Target, an Ig-like domain-containing protein from Osteoglossocephalai: MTVEWLRPDLTQANRLVHLYEGHKDRNEAQIKSYRGRTGLFKEELQKGNTSLKLSAVQPSDEGDYKCLIQSDGDVWVI

Starting binder, a nanobody (VHH), numbered sequentially along its chain: QVQLVESGGGLVQPGRSLRLSCAASGYTISYESVAWYRQAPGKQRELVASIFILDSPGYADSVKGRFTISRDNGKNTVYLQMNSLKPEDTAVYYCNVLLNNYWGQGTQVTVSS

A model of the two together, with the target as the first chain:
Amino acid sequence: MTVEWLRPDLTQANRLVHLYEGHKDRNEAQIKSYRGRTGLFKEELQKGNTSLKLSAVQPSDEGDYKCLIQSDGDVWVI
Amino acid sequence: QVQLVESGGGLVQPGRSLRLSCAASGYTISYESVAWYRQAPGKQRELVASIFILDSPGYADSVKGRFTISRDNGKNTVYLQMNSLKPEDTAVYYCNVLLNNYWGQGTQVTVSS
Repeated sequence: MTVEWLRPDLTQANRLVHLYEGHKDRNEAQIKSYRGRTGLFKEELQKGNTSLKLSAVQPSDEGDYKCLIQSDGDVWVI
Repeated sequence: QVQLVESGGGLVQPGRSLRLSCAASGYTISYESVAWYRQAPGKQRELVASIFILDSPGYADSVKGRFTISRDNGKNTVYLQMNSLKPEDTAVYYCNVLLNNYWGQGTQVTVSS
């Protein structure tokens, strides 16, 4: 299961807010301003809840968010 | 102006290989999650393969072990390597940028003796 949270409203090439892949967070390509401030509710993932946890909220965090999910040969956009 | 152009399709015999390309222009594909879909005549479009950020791949069960998705950021292109082709793989293949729902025009793959 892979979960990508993205900011489609940003005009820059890198719009990655949070990446979960291989049963762990993989945030080496994350937008720098989100570093250390994002997570998922890991116990909720098996229930299908991919909600983004965002701490130390900044004004620049306001915007449009989308979630892409890759699981079992399928893809979802939420 | 954003364009996705698929290429590499053709008519091949069963058991042969093809490599499809999805070249992006007006858009940088390196930070994108991209998928290949296919649609056979009279059937619904189906997901074949996907590549997420950090080159994390996913495959439909029907192609797993035979198809490989990859990305070359230097060429702004996503590839689908299709090995051990079967008549059931005959379809128009489309690439899609998932976040913005950009689609290419499709490339025809026909597997027939």

The site spans the target's strands, including Thr2, Glu4 and Leu68 to Gln70, and loops bearing Arg15 and Gly73. The binder's CDR2 covers the area around target Glu4 and Gln70, while CDR1 and CDR3 approach target Arg15. All structures and binding effects here are computed, not measured.

## Trial 1

Predicted affinity improves after Tyr31→Phe. Both rings rest against target Ala13 and Asn14, so the CDR1 hydroxyl seems dispensable, though the contacts do not explain the gain. Phe31 is carried forward.

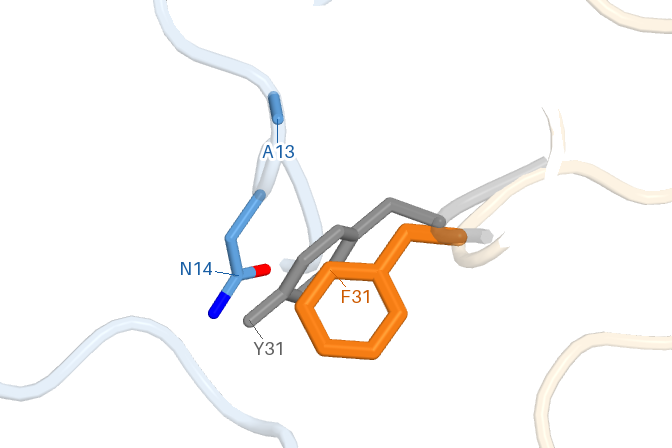
Tyr31→Phe near target Ala13 and Asn14, with the old side chain gray, the new one orange and target residues blue. Dashes in these pictures mark polar contacts in a single prediction; only those that persist from model to model count as bonds in the text.

## Trial 2

In this model, Pro57→Lys/Asn100→Phe appears to leave the binder better at binding. In CDR3, Phe100 trades a hydrogen bond to target Arg15 for packing against Arg15 and Pro8, both good partners for an aromatic ring. Position 57 only grazes target Gln70 either way. Neither substitution is isolated, and both are kept.

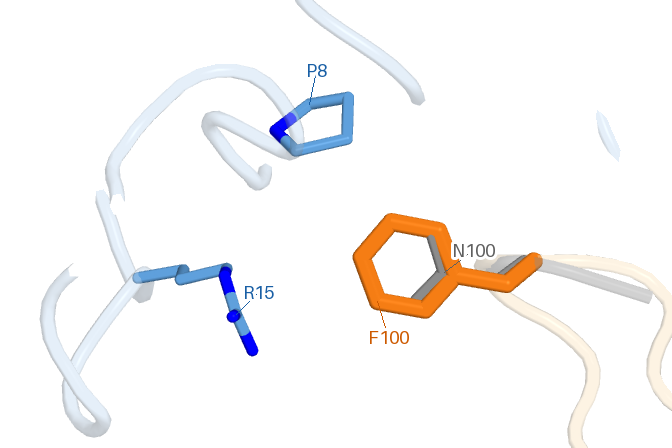
Asn100→Phe beside target Pro8 and Arg15.

## Trial 3

As a result of Ser50→Phe/Leu98→Ile, predicted affinity falls sharply. Ser50 hydrogen-bonds to target Gln70, and Leu98 lies against target Leu68 and Val75. The variant cannot be placed reliably, so crowding by the ring or poor isoleucine fit remains conjecture.

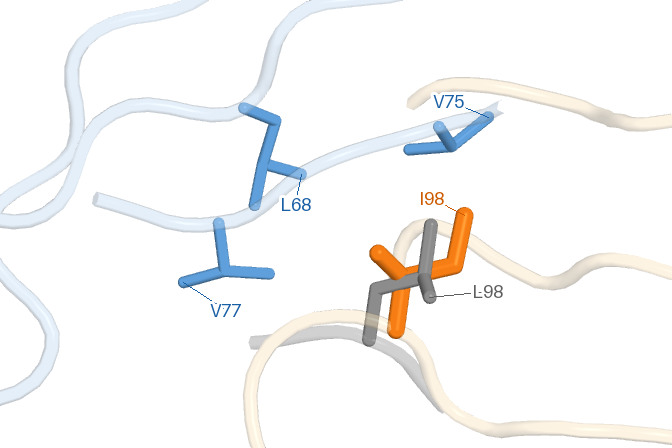
Leu98→Ile with target Leu68, Val75 and Val77.

## Trial 4

Modelled affinity is greatly reduced after Phe52→Leu/Phe100→Glu. Leu52 keeps target Thr2, Glu4 and Gln70 but misses Leu68, Ile69 and Val75, which the ring reaches. Glu100 replaces packing with a salt bridge to target Arg15, apparently too little to offset the lost nonpolar contact.

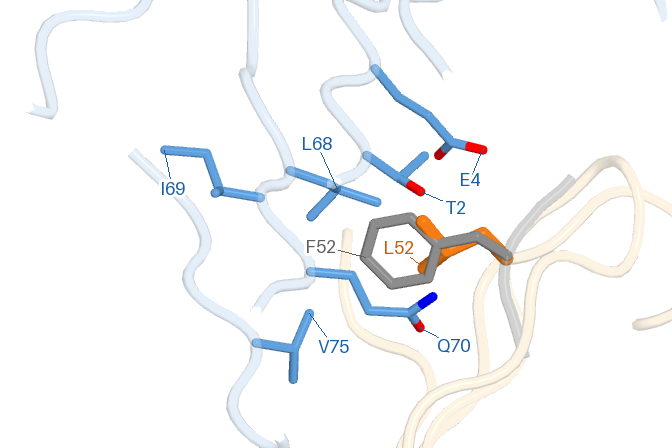
Phe52→Leu among target Thr2, Glu4, Leu68, Ile69, Gln70 and Val75.

## Trial 5

The model suggests that Phe31→Gln/Gly58→Asn leaves the binder better at binding. Position 31 now has no stable target contact with either residue. Where Gly58 merely brushes target Gln70, Asn58 sits against Gln70 and Gly73 and hydrogen-bonds to the backbone of Gly73 and Asp74. This plausibly explains the gain, although the substitutions are not separated. Both enter the running best.

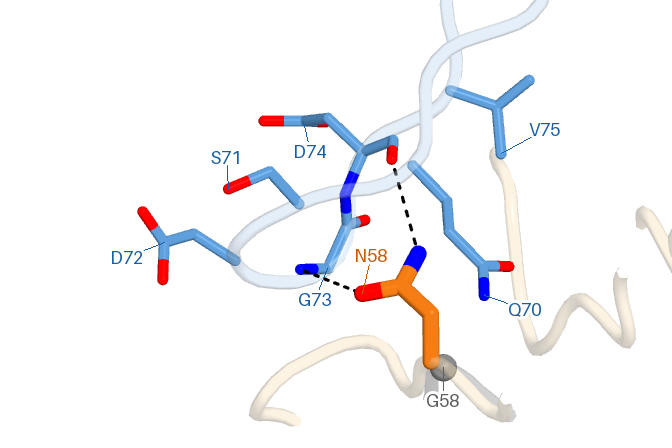
Gly58→Asn beside the target segment from Gln70 to Val75.

## Trial 6

With Asn58→His, computed affinity drops steeply. Histidine still touches target Gln70 and hydrogen-bonds to Thr2, but gives up the loop backbone bonds. The binder's Ser56 also loses bonds to target Thr2 and Gln70. The compact amide seems to fit this loop better than the ring does.

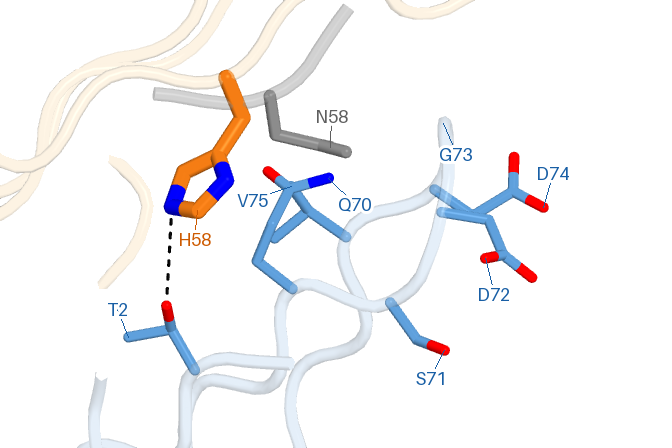
Asn58→His with target Thr2 and Gln70 to Val75.

## Trial 7

Predicted affinity is much lower after Leu54→Tyr/Asn58→Trp. Tyr54 retains contact with target Leu19 and Arg26 and adds hydrogen bonds to Glu28 and Ala29. Trp58 leans on target Asp72 and Gly73 without asparagine's backbone bonds, while the binder's framework Leu47 loses target Asp74 and Val75. New bonds at one edge need not repay disruption at another.

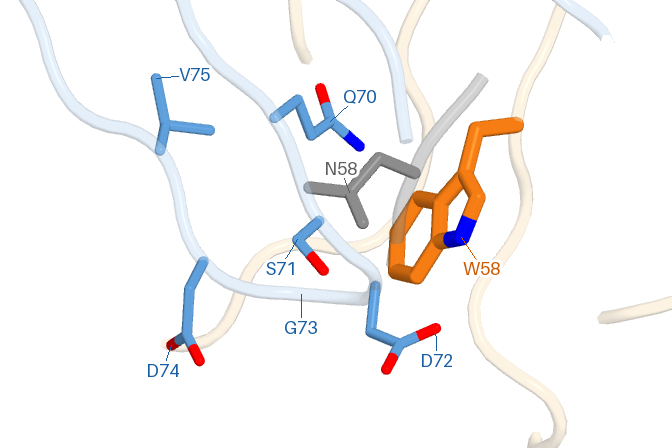
Asn58→Trp beside target Gln70 to Val75.

## Trial 8

In this model, Asn58→Gln/Leu99→Val appears to leave the binder far worse at binding. Glutamine lengthens the amide that bonds to the target's Gly73 loop, and valine shortens a side chain touching target Leu6, Pro8 and Lys66. No dependable complex emerges, so either could be responsible.

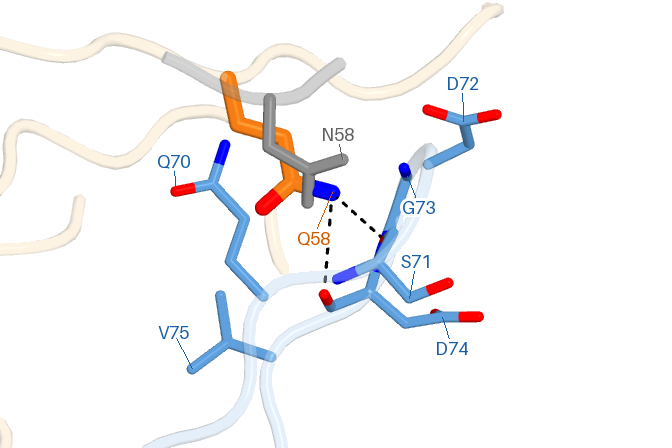
Asn58→Gln beside target Gln70 to Val75.

## Trial 9

As a result of Ser33→Ala/Ile53→Leu, predicted affinity increases. Ala33 gives up serine's hydrogen bond to target Glu4. Leu53, like isoleucine, bonds to Glu4 through the backbone and nestles against target Glu4, Leu16 and Leu19. The binder's Tyr27 and Thr28 newly engage target Gln12, so a subtle reseating may contribute. The pair is carried forward.

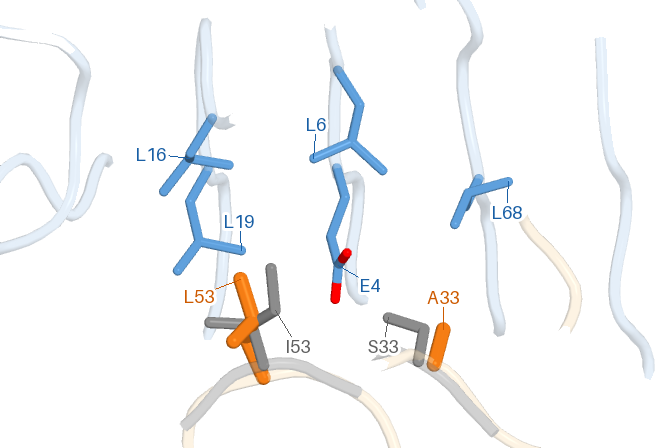
Ser33→Ala/Ile53→Leu near target Glu4, Leu16, Leu19 and Leu68.

## Trial 10

Computed affinity is far lower after Leu98→Tyr/Leu99→Gly. Leu98 covers target Leu68, Val75 and Val77, while Leu99 meets target Leu6, Pro8, Arg15 and Lys66. Tyrosine may crowd the first patch and glycine leave the second bare, but the variant's placement is too uncertain to tell.

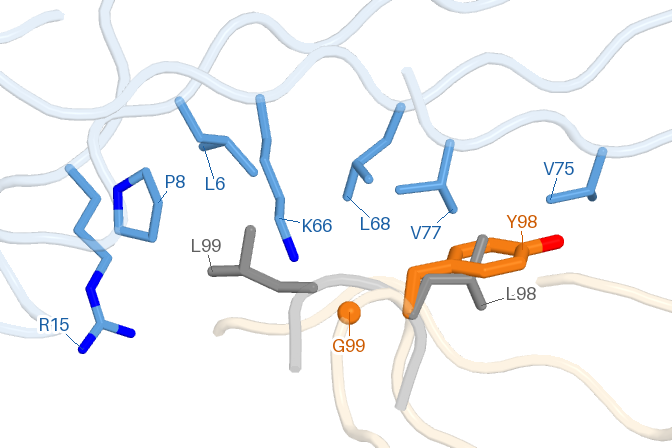
Leu98→Tyr/Leu99→Gly laid onto the earlier design's pose, near target Leu6, Pro8, Leu68 and Val75.

## Trial 11

The model suggests that Thr28→Ser/Ser56→Trp leaves the binder much worse at binding. Thr28 bonds to target Gln12 through the backbone, which serine could also do. Ser56 hydrogen-bonds to target Thr2 and Gln70 and touches Glu21. Tryptophan's bulk is the likelier problem, though no trustworthy structure confirms it.

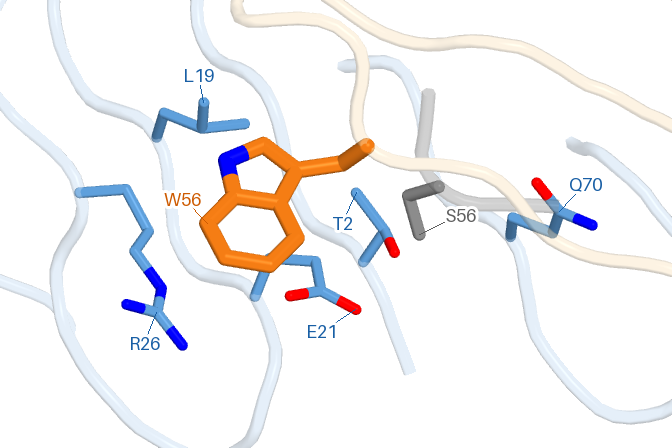
Ser56→Trp near target Thr2, Glu21 and Gln70.

## Trial 12

With Phe52→Ser, predicted affinity decreases sharply. Serine hydrogen-bonds to target Glu21 but abandons the ring's packing across Thr2, Glu4, Leu68, Ile69 and Gln70. Because this substitution stands alone, it is direct evidence that a small polar group poorly replaces the ring.

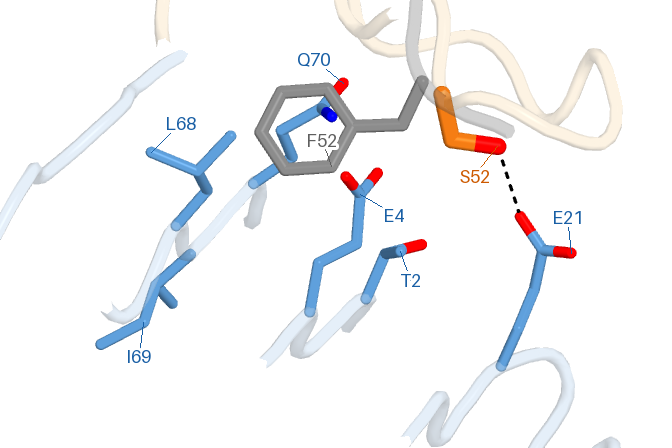
Phe52→Ser with target Thr2, Glu4, Glu21 and Leu68 to Gln70.

## Trial 13

Modelled affinity is greatly reduced after Ser56→Arg. Arginine forms a salt bridge with target Glu21 but loses serine's bonds to Thr2 and Gln70, and the binder's Ser50 also releases target Gln70. A short hydrogen-bonding side chain apparently matters more here than complementary charge.

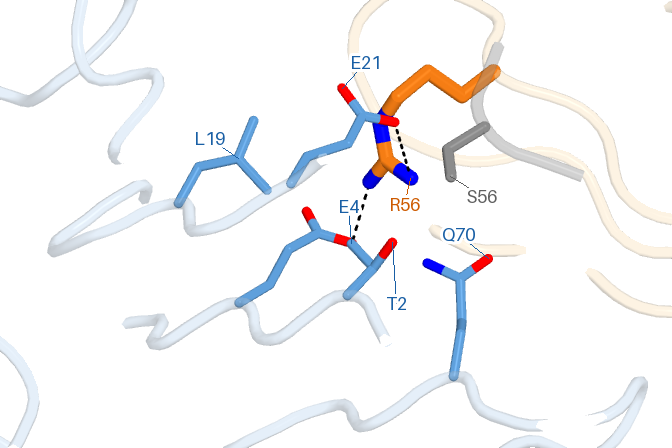
Ser56→Arg near target Thr2, Glu21 and Gln70.

## Trial 14

In this model, Leu53→Ile/Leu99→Ala appears to leave the binder worse at binding. Both positions keep their backbone bonds, to target Glu4 and Lys66 respectively. However, Ile53 loses target Leu16, and Ala99 sheds leucine's packing around target Leu6 and Pro8. Either loss could account for the decline.

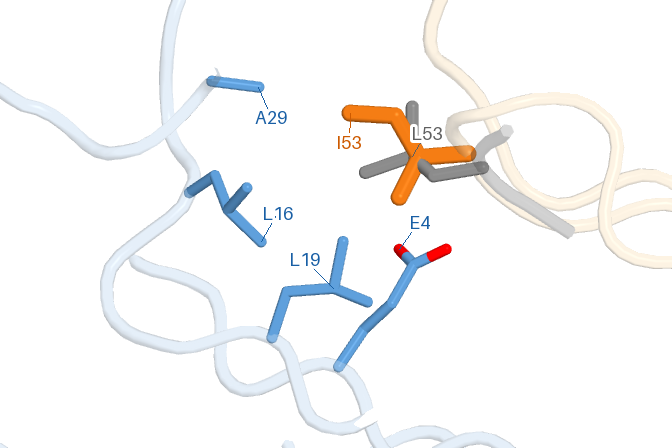
Leu53→Ile with target Glu4, Leu16 and Leu19.

## Trial 15

As a result of Leu53→Val/Asn58→Thr, computed affinity falls steeply. Val53 no longer reaches target Leu16. Thr58 bonds to the backbone of target Gly73, whereas Asn58 in the running best also engages Asp72 and Asp74. Both replacements may simply be too short.

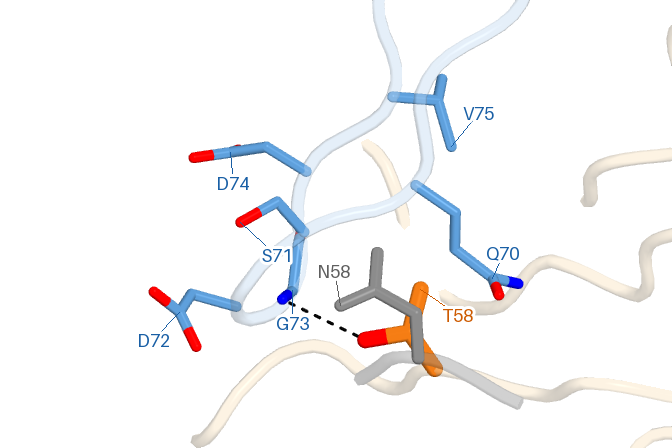
Asn58→Thr beside target Gln70 to Val75.

## Trial 16

Predicted affinity is much lower after Phe52→Leu/Leu99→Val. Leu52 again misses target Leu68 and Ile69. Val99 touches target Pro8 and Leu68 but loses Leu6, Arg15 and the backbone bond to Lys66. Staying hydrophobic does not seem enough when shape and reach change.

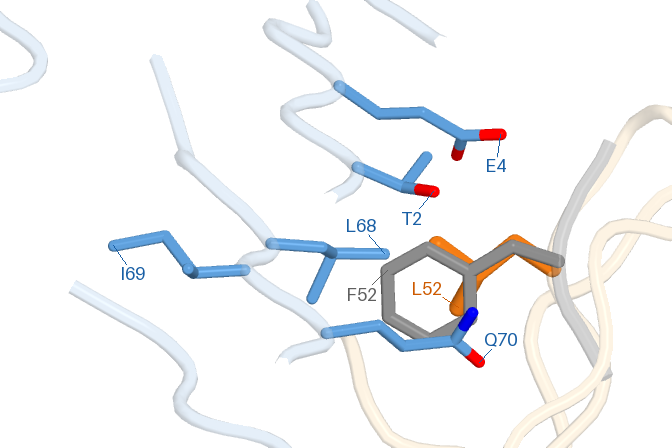
Phe52→Leu among target Thr2, Glu4 and Leu68 to Gln70.

## Trial 17

The model suggests that Phe52→Tyr/Tyr59→Trp leaves the binder far worse at binding. Tyr59 only skims target Gly73, whereas Phe52 is closely surrounded by target strand residues, where an added hydroxyl might not fit. The variant yields no reliable arrangement, so the cause stays open.

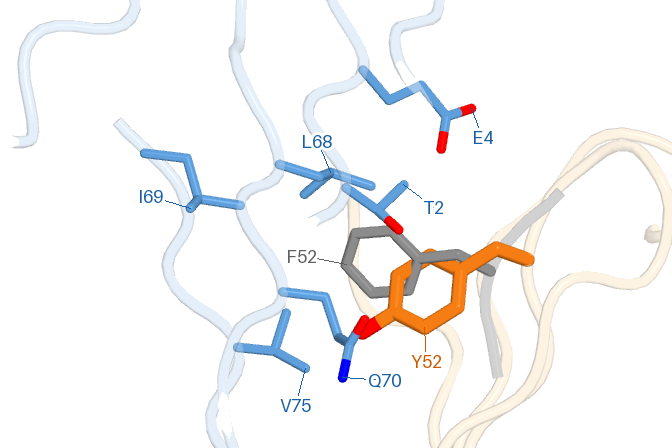
Phe52→Tyr among target Thr2, Glu4, Leu68 to Gln70 and Val75.

## Trial 18

With Phe52→Leu/Leu53→Lys, predicted affinity drops sharply. Lys53 preserves leucine's contacts with target Glu4, Leu16 and Leu19, though it brings charge near nonpolar residues. Leu52 once more lacks target Leu68 and Ile69, a recurring loss that implicates the missing ring without clearing lysine.

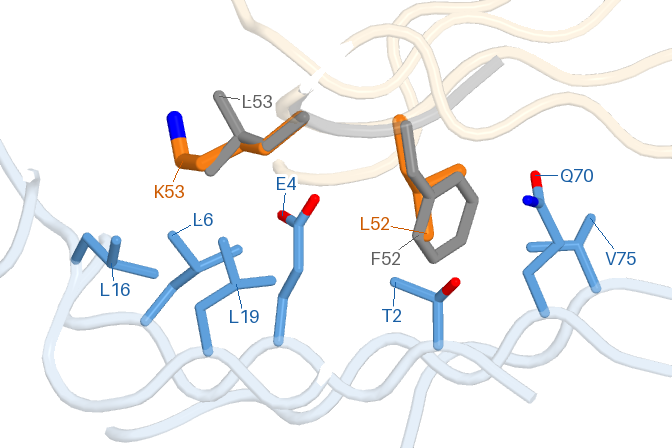
Phe52→Leu/Leu53→Lys near target Thr2, Glu4, Leu16, Leu19 and Gln70.

## Trial 19

Computed affinity is essentially unchanged after Leu99→Glu. Glutamate keeps contact with target Leu6 and Pro8 and the backbone bond to Lys66, and adds a salt bridge to Arg15. That may balance losses elsewhere, including CDR1 contacts with target Gln12. The running best retains Leu99.

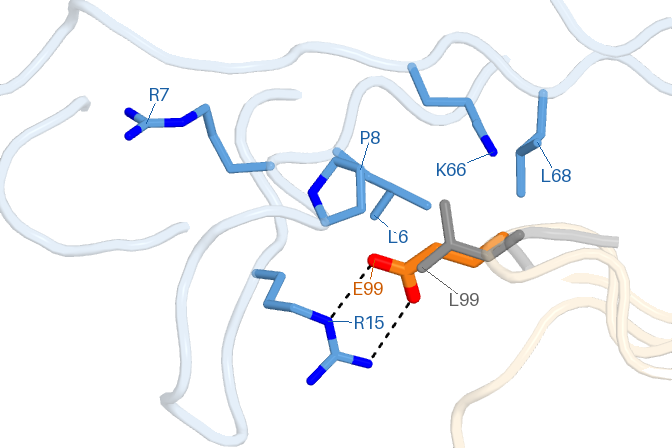
Leu99→Glu with target Leu6, Pro8, Arg15 and Lys66.

## What this target wants

The overall best design comes from trial 9: QVQLVESGGGLVQPGRSLRLSCAASGYTISQEAVAWYRQAPGKQRELVASIFLLDSKNYADSVKGRFTISRDNGKNTVYLQMNSLKPEDTAVYYCNVLLFNYWGQGTQVTVSS

It carries Tyr31→Gln/Ser33→Ala/Ile53→Leu/Pro57→Lys/Gly58→Asn/Asn100→Phe. Its interface is modelled with confidence, and its predicted binding is far better than that of the starting design.

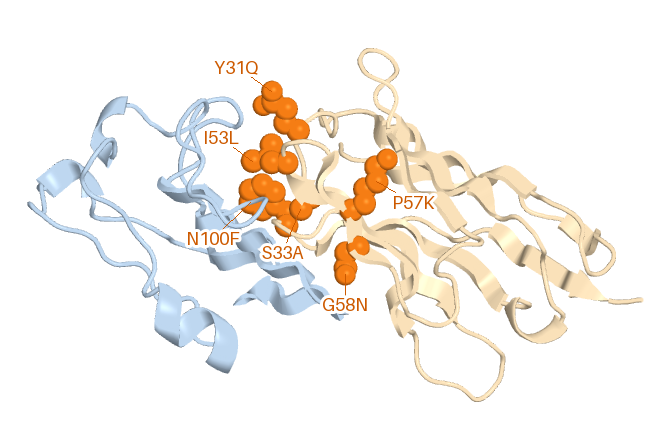
The final complex, with the target pale blue, the binder pale orange and side chains that differ from the start as orange spheres.

The predictions favor an interface centered on CDR2: phenylalanine at 52 across the target's strands, a small hydrogen-bonding serine at 56 by target Thr2 and Gln70, and asparagine at 58 to engage the backbone around target Gly73. With less certainty, because they were changed only in pairs, they also favor Ser50 beside target Gln70 and Leu53 reaching target Leu16 and Leu19.

In CDR3, paired trials point to Leu98 on the target's Leu68, Val75 and Val77 patch, and Phe100 against target Pro8 and Arg15. Position 99 appears to need enough length to reach target Leu6 and Pro8, with leucine and glutamate serving about equally.

The predictions argue against shrinking position 52, enlarging 56 or 58, and accepting a new salt bridge or hydrogen bond at the cost of the close fit those positions provide.